The target is the ferrous iron transporter FeoA-like domain-containing protein.

Target sequence: MKTLGDVAVGDSSVIVKLHGTGALRRHLMDMGLIKGTAFKVVKVAPLGDPVQITVRGYELSIRKEEAAIVEVE

Starting minibinder sequence: SRRERRRLLRRRLEALIRRAERGEVSYDEVLNTARFLRALASSPEEREDLSMLVDNIARVMAKGGPEAREFLIKLLRFNEARIFGDQ

Every structure and binding outcome here is a computed prediction, with no measurement behind it.

Design 1 makes the substitution R82L in helix 4 and is a far poorer predicted binder than the starting design, which remains the incumbent. Binder R82 forms a salt bridge with target E66, hydrogen-bonds to the backbone of target S61, and rests against target R63 despite their shared positive charge. Leucine keeps only the contact with R63, and binder M52 also leaves target P50. The polar bonds appear to be worth more than relief from the nearby like charge.

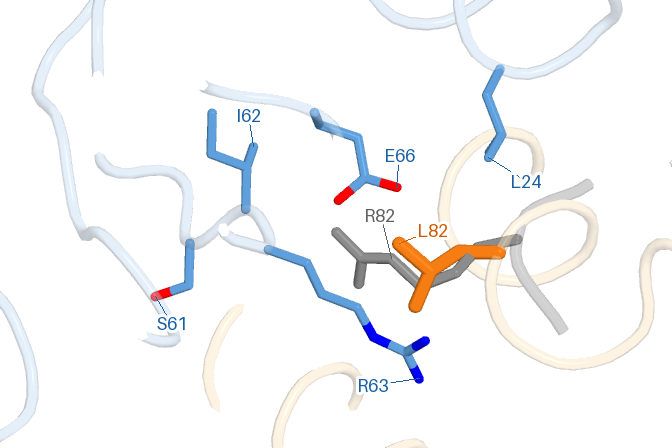
R82L beside target S61, R63 and E66, with the old side chain in gray, the new one in orange and target residues in blue. Throughout, dashed lines are the polar contacts of just the one model drawn; the text counts only contacts that most of the models share.

Design 2 combines G64L, in the loop between helices 3 and 4, with R82F, and predicted binding is far poorer. In the incumbent, the backbone of G64 hydrogen-bonds to target Y58, while R82 bonds to target S61 and E66. The new complex cannot be modelled with confidence. Leucine may strain a turn suited to glycine, and phenylalanine cannot supply arginine's polar bonds, but the two effects cannot be separated.

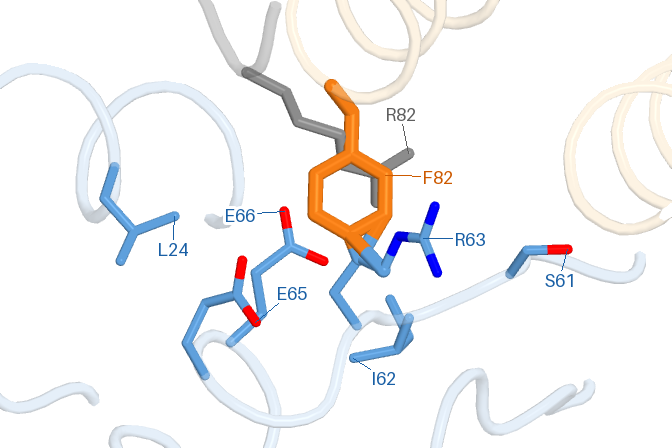
R82F with target S61, R63, E65 and E66.

Design 3, with F78T in helix 4, is a much poorer predicted binder than the incumbent. F78 lies against a largely nonpolar patch made by target L24, H27, L28, M31 and L60, and also touches target E66. No reliable binding arrangement emerges with threonine. Its short, partly polar side chain probably covers the patch poorly, and its branching near the backbone is generally unfavorable in a helix.

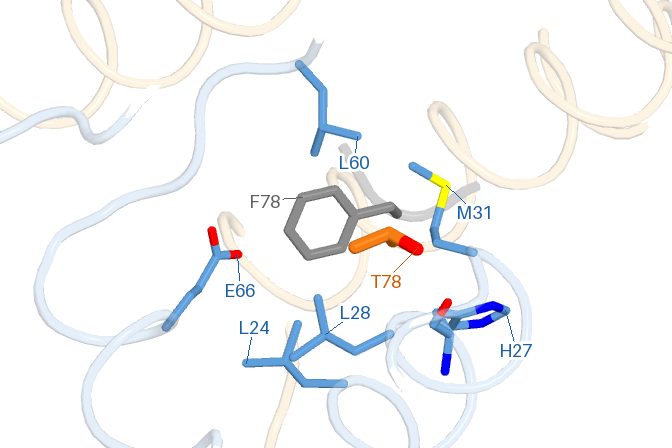
F78T facing target L24, H27, L28, M31 and L60.

Design 4 carries R82Y and comes out a far poorer predicted binder. Tyrosine still leans on target R63 and finds a hydrogen bond to target E65, but the bonds to target E66 and S61 are gone. Elsewhere, binder R59 loses its salt bridge to target E59, and binder M52 and E67 lose contact with target P50 and Y58, respectively. The new hydrogen bond seems too little to offset these losses.

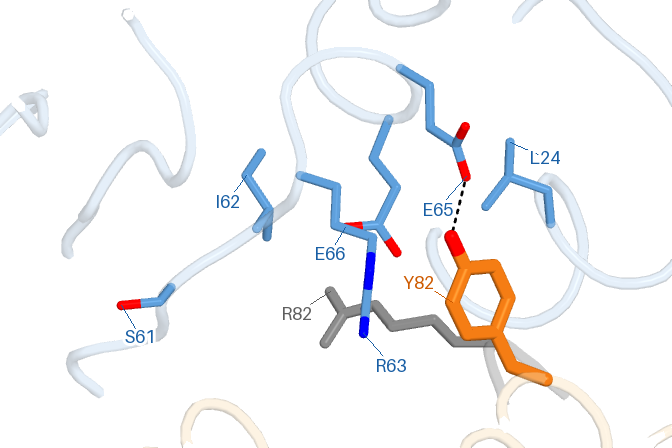
R82Y near target S61, R63, E65 and E66.

Design 5 introduces F78D, giving a much poorer predicted binder. Its placement on the target is too uncertain for new contacts to be read. Aspartate would put a short, charged group where the phenyl ring meets the target's leucines and M31, so the likely costs are lost hydrophobic contact and the removal of water from a carboxylate.

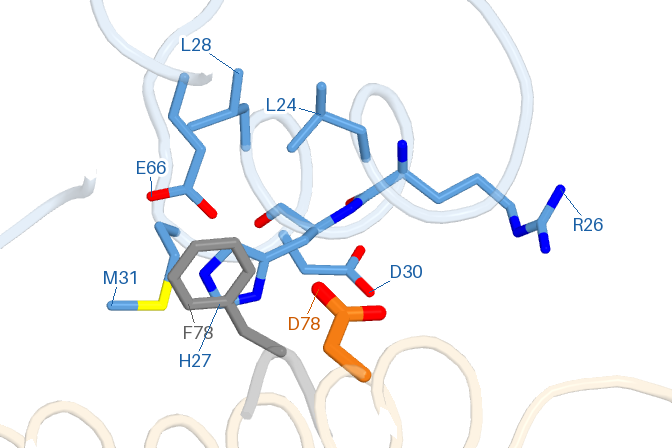
F78D with target L24, H27, L28, D30 and M31.

With F78A, design 6 is also a far poorer predicted binder. The ring's contacts with the target helix give way to a complex with no dependable geometry. Alanine is uncharged and favors helices, so the result suggests that this position needs enough nonpolar bulk to reach the target.

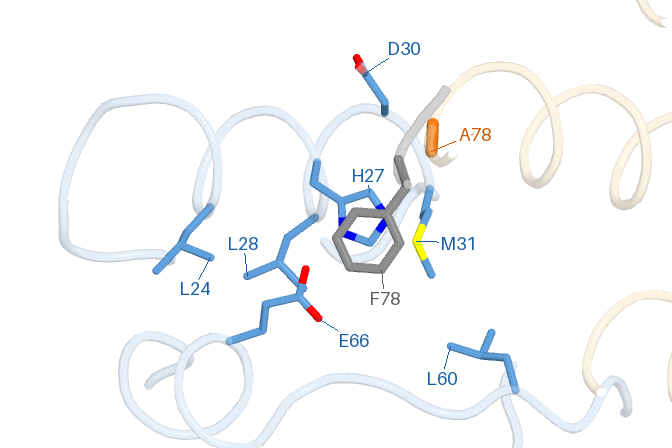
F78A opposite target L24, H27, L28 and M31.

Design 7 tries R82N, and predicted binding falls far below the incumbent's. The model does not settle on a trustworthy interface. Asparagine can donate hydrogen bonds, but it is neutral and much shorter than arginine, so it probably cannot link target E66 and the S61 backbone as R82 does.

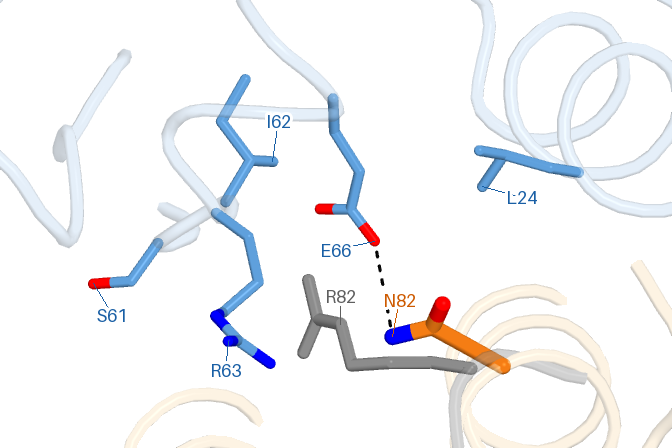
R82N alongside target S61, R63 and E66.

In design 8, F78G yields a much poorer predicted binder. The glycine backbone hydrogen-bonds to target H27, but all the packing of the ring is lost. Binder F71 now meets target L60, and binder R82 touches target H27 while giving up its bond to the S61 backbone. The salt bridge from binder R59 to target E59 also disappears. Emptying this position appears to unsettle contacts on both binding helices.

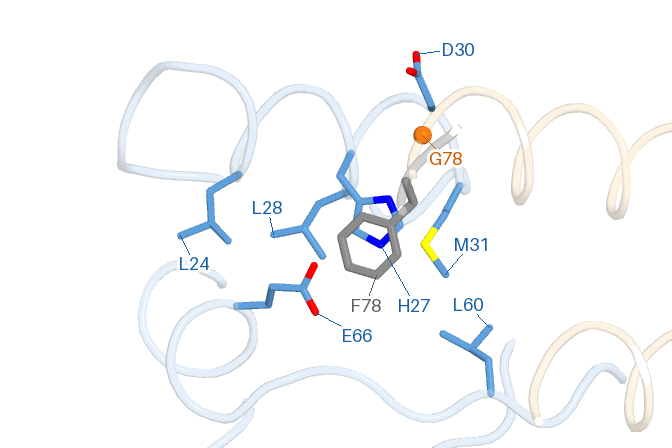
F78G and target L24, H27, L28, M31 and L60.

Design 9 places K74I in helix 4 and is a far poorer predicted binder. Isoleucine touches target D30 and M31, as lysine does. Binder A81 gains contact with target H27, while binder R59 loses its salt bridge to target E59. These changes do not clearly explain so large a drop, although lysine's positive charge may suit the surroundings of the acidic D30.

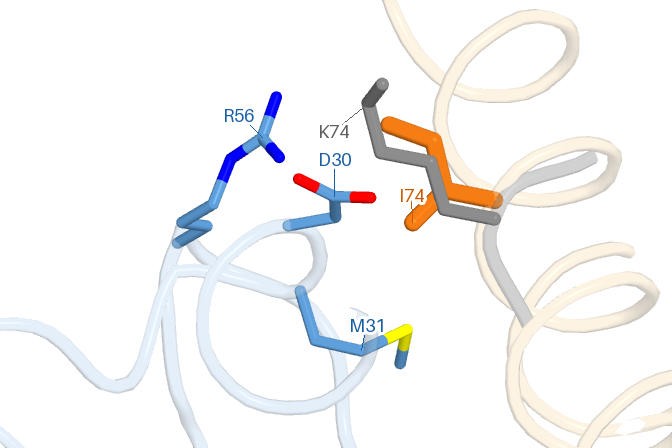
K74I next to target D30, M31 and R56.

Design 10 pairs R59H with V60F in helix 3, and the result is a much poorer predicted binder. In the incumbent, R59 lies along target E59 and forms a salt bridge with it, while V60 sits against target Y58. The variant has no credible docked structure. Histidine may be too short and too weakly charged for the bridge, or phenylalanine may crowd Y58, but neither substitution is tested alone.

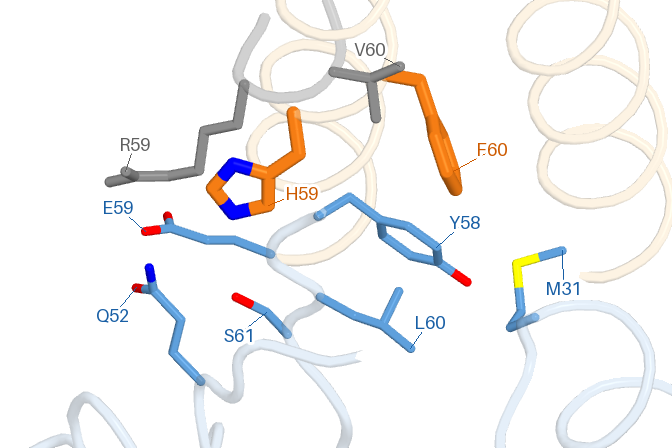
R59H and V60F with target Q52, Y58, E59 and S61.

Design 11 changes the loop with G65F and is far poorer in predicted binding. G65 only grazes target Y58, and the phenylalanine variant cannot be placed reliably, so contacts offer little explanation. The loop may depend on backbone angles that glycine adopts easily.

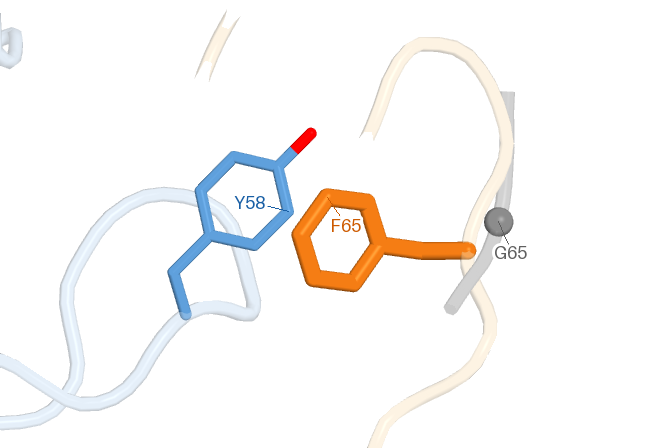
G65F near target Y58.

Design 12, M52T in helix 3, is a poorer predicted binder, and the starting design is still the incumbent. Methionine stretches across target P50, S61, I62 and R63, whereas threonine just brushes S61. A long, flexible side chain seems better able to cover this surface.

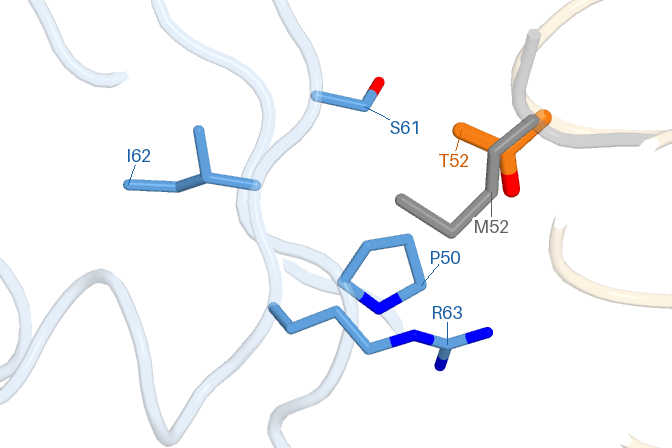
M52T facing target P50, S61, I62 and R63.

Design 13, E48D in helix 3, is a better predicted binder and becomes the incumbent. Binder E48 sits close to target D49, bringing negative charges together. Aspartate keeps the charge on a shorter side chain, no longer makes that close approach, and only lightly touches target R63. The gain plausibly comes from reduced repulsion.

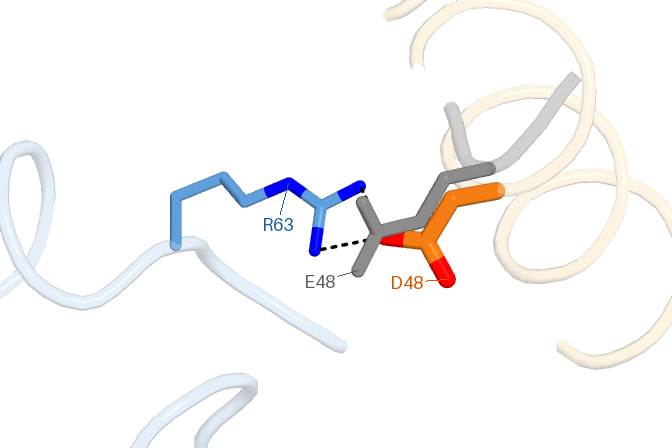
E48D beside target R63.

Design 14 adds D49L and N56D, both in helix 3, and is a better predicted binder than the incumbent. At binder position 49, a salt bridge with target R63 is exchanged for leucine packing against the same residue. Binder D56 keeps asparagine's hydrogen bonds to the backbone and side chain of target S61 and its contact with target L60. It adds packing on S61 but drops a bond to the target E59 backbone.

Elsewhere, binder R82 is no longer close to the like charge of target R63, and binder K74 and F78 lose contact with target D30 and E66, respectively. A carboxylate may accept stronger hydrogen bonds from S61, and leucine may suit the aliphatic stem of R63, but the credit cannot be divided. Both substitutions are carried forward with E48D.

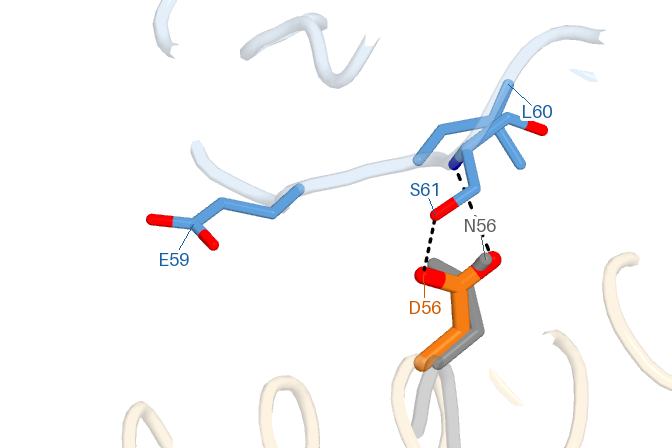
N56D with target E59, L60 and S61.

Design 15 combines R59E in helix 3 with A68E in helix 4, making a far poorer predicted binder. The incumbent's R59 hydrogen-bonds to target Q52 and S61 and pairs with target E59, while A68 touches target Y58 and bonds to it through the backbone. The variant's pose is too uncertain to interpret. Reversing the charge at position 59 probably repels the target glutamate, and a large acidic group may fit badly beside Y58. Either or both could be responsible.

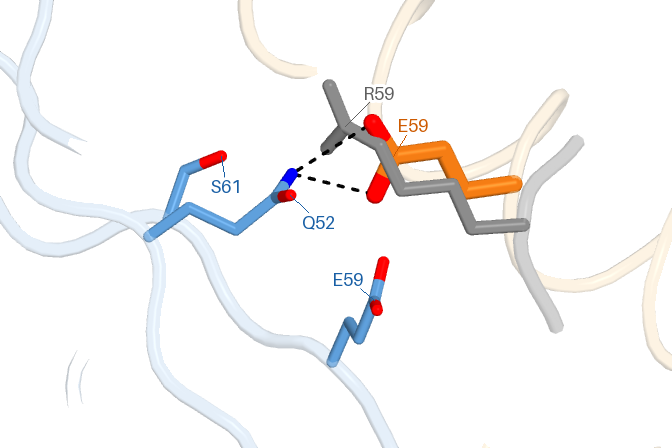
Binder R59E opposite target Q52, E59 and S61.

Design 16 makes the substitution L49H, and predicted binding is essentially unchanged. Histidine rests on target R63 as leucine does, and binder D48 gains a salt bridge with that arginine without any clear overall benefit. Position 49 appears to tolerate different side chains that can lie against R63. The incumbent keeps L49.

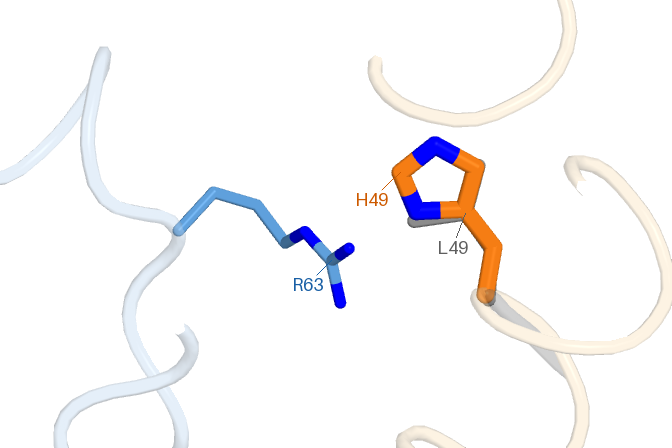
L49H alongside target R63.

With F78L in helix 4, design 17 is a better predicted binder and takes over as the incumbent. Phenylalanine touches target L24, H27, L28, M31 and L60, whereas leucine touches only H27 and L28. Binder K74 regains its contact with target D30. The smaller footprint does not itself explain the gain. Leucine may provide the nonpolar bulk that threonine, aspartate, alanine and glycine lack, while letting helix 4 sit more comfortably than a rigid ring allows.

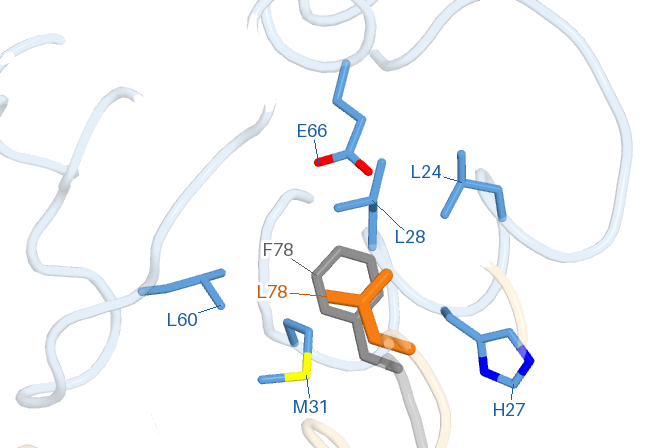
F78L facing target L24, H27, L28, M31 and L60.

Design 18 follows with L78Y and is a poorer predicted binder, so L78 stays. Tyrosine extends beyond target H27 and L28 to L24, M31, L60 and E66, and hydrogen-bonds to E66. Broader contact again fails to mean better predicted binding. The ring may fit less easily, or the new bond may not repay the cost of partly burying a hydroxyl.

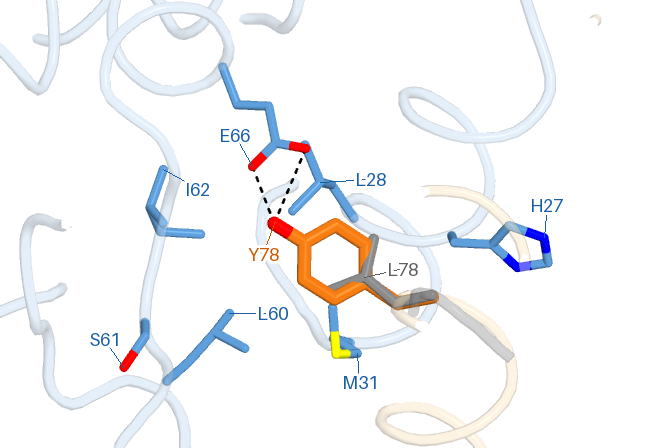
L78Y with target H27, L28, M31, L60 and E66.

Design 19 introduces M52D in helix 3, and predicted binding is poorer than the incumbent's. Methionine lies across target P50, S61 and R63. Aspartate keeps the P50 contact and forms a salt bridge with R63, but gives up the packing on S61 and R63, while binder R82 comes back against R63. Taken with M52T, this suggests that methionine's nonpolar reach matters more here than a complementary charge. M52 is retained.

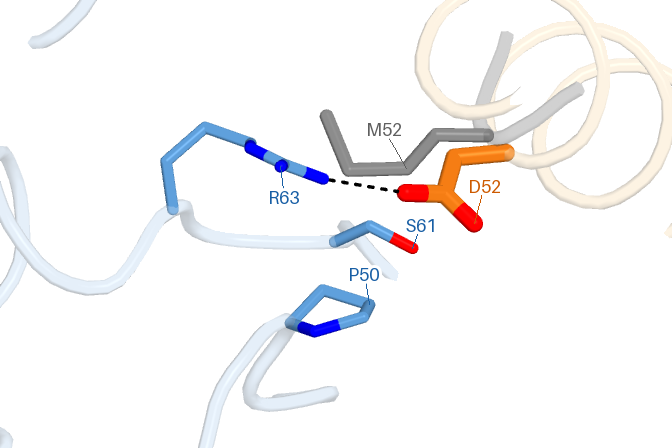
M52D near target P50, S61 and R63.

The best design overall is design 17, which carries E48D, D49L, N56D and F78L. It is a far better predicted binder than the starting design, and its interface is modelled with confidence.

Final sequence: SRRERRRLLRRRLEALIRRAERGEVSYDEVLNTARFLRALASSPEERDLLSMLVDDIARVMAKGGPEAREFLIKLLRLNEARIFGDQ

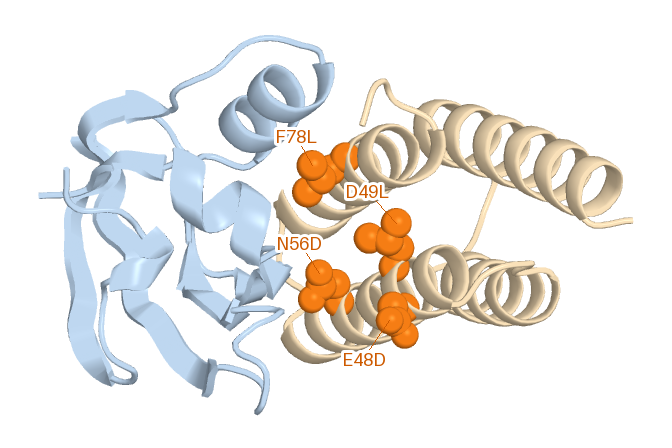
The whole final complex, with the target in pale blue, the binder in pale orange and the side chains that differ from the start as orange spheres.

Against this target, the predictions favor nonpolar packing on the helical surface around H27, L28 and M31, together with polar bonds along the strand containing E59 and S61. On binder helix 4, leucine is the best residue tried at position 78. Aromatic rings do less well, and small or short polar residues do far worse. Binder F71, K74 and L75 cover target M31, with lysine preferred over isoleucine at 74. Position 82 favors arginine, which reaches both target E66 and the S61 backbone, over leucine, tyrosine or asparagine.

On helix 3, the predictions favor methionine over short polar residues at 52, and aspartate at 48, where the longer glutamate approaches target D49. Binder L49 and D56 are favored as a pair, lying against target R63 and hydrogen-bonding to target S61, respectively, and histidine serves about equally well at 49. The models also support keeping binder R59 opposite target E59, and the small V60, G64, G65 and A68 around target Y58, although only G65 among these is tested alone. They argue against adding bulk around Y58, and against accepting a substitution merely because it adds contacts or a salt bridge.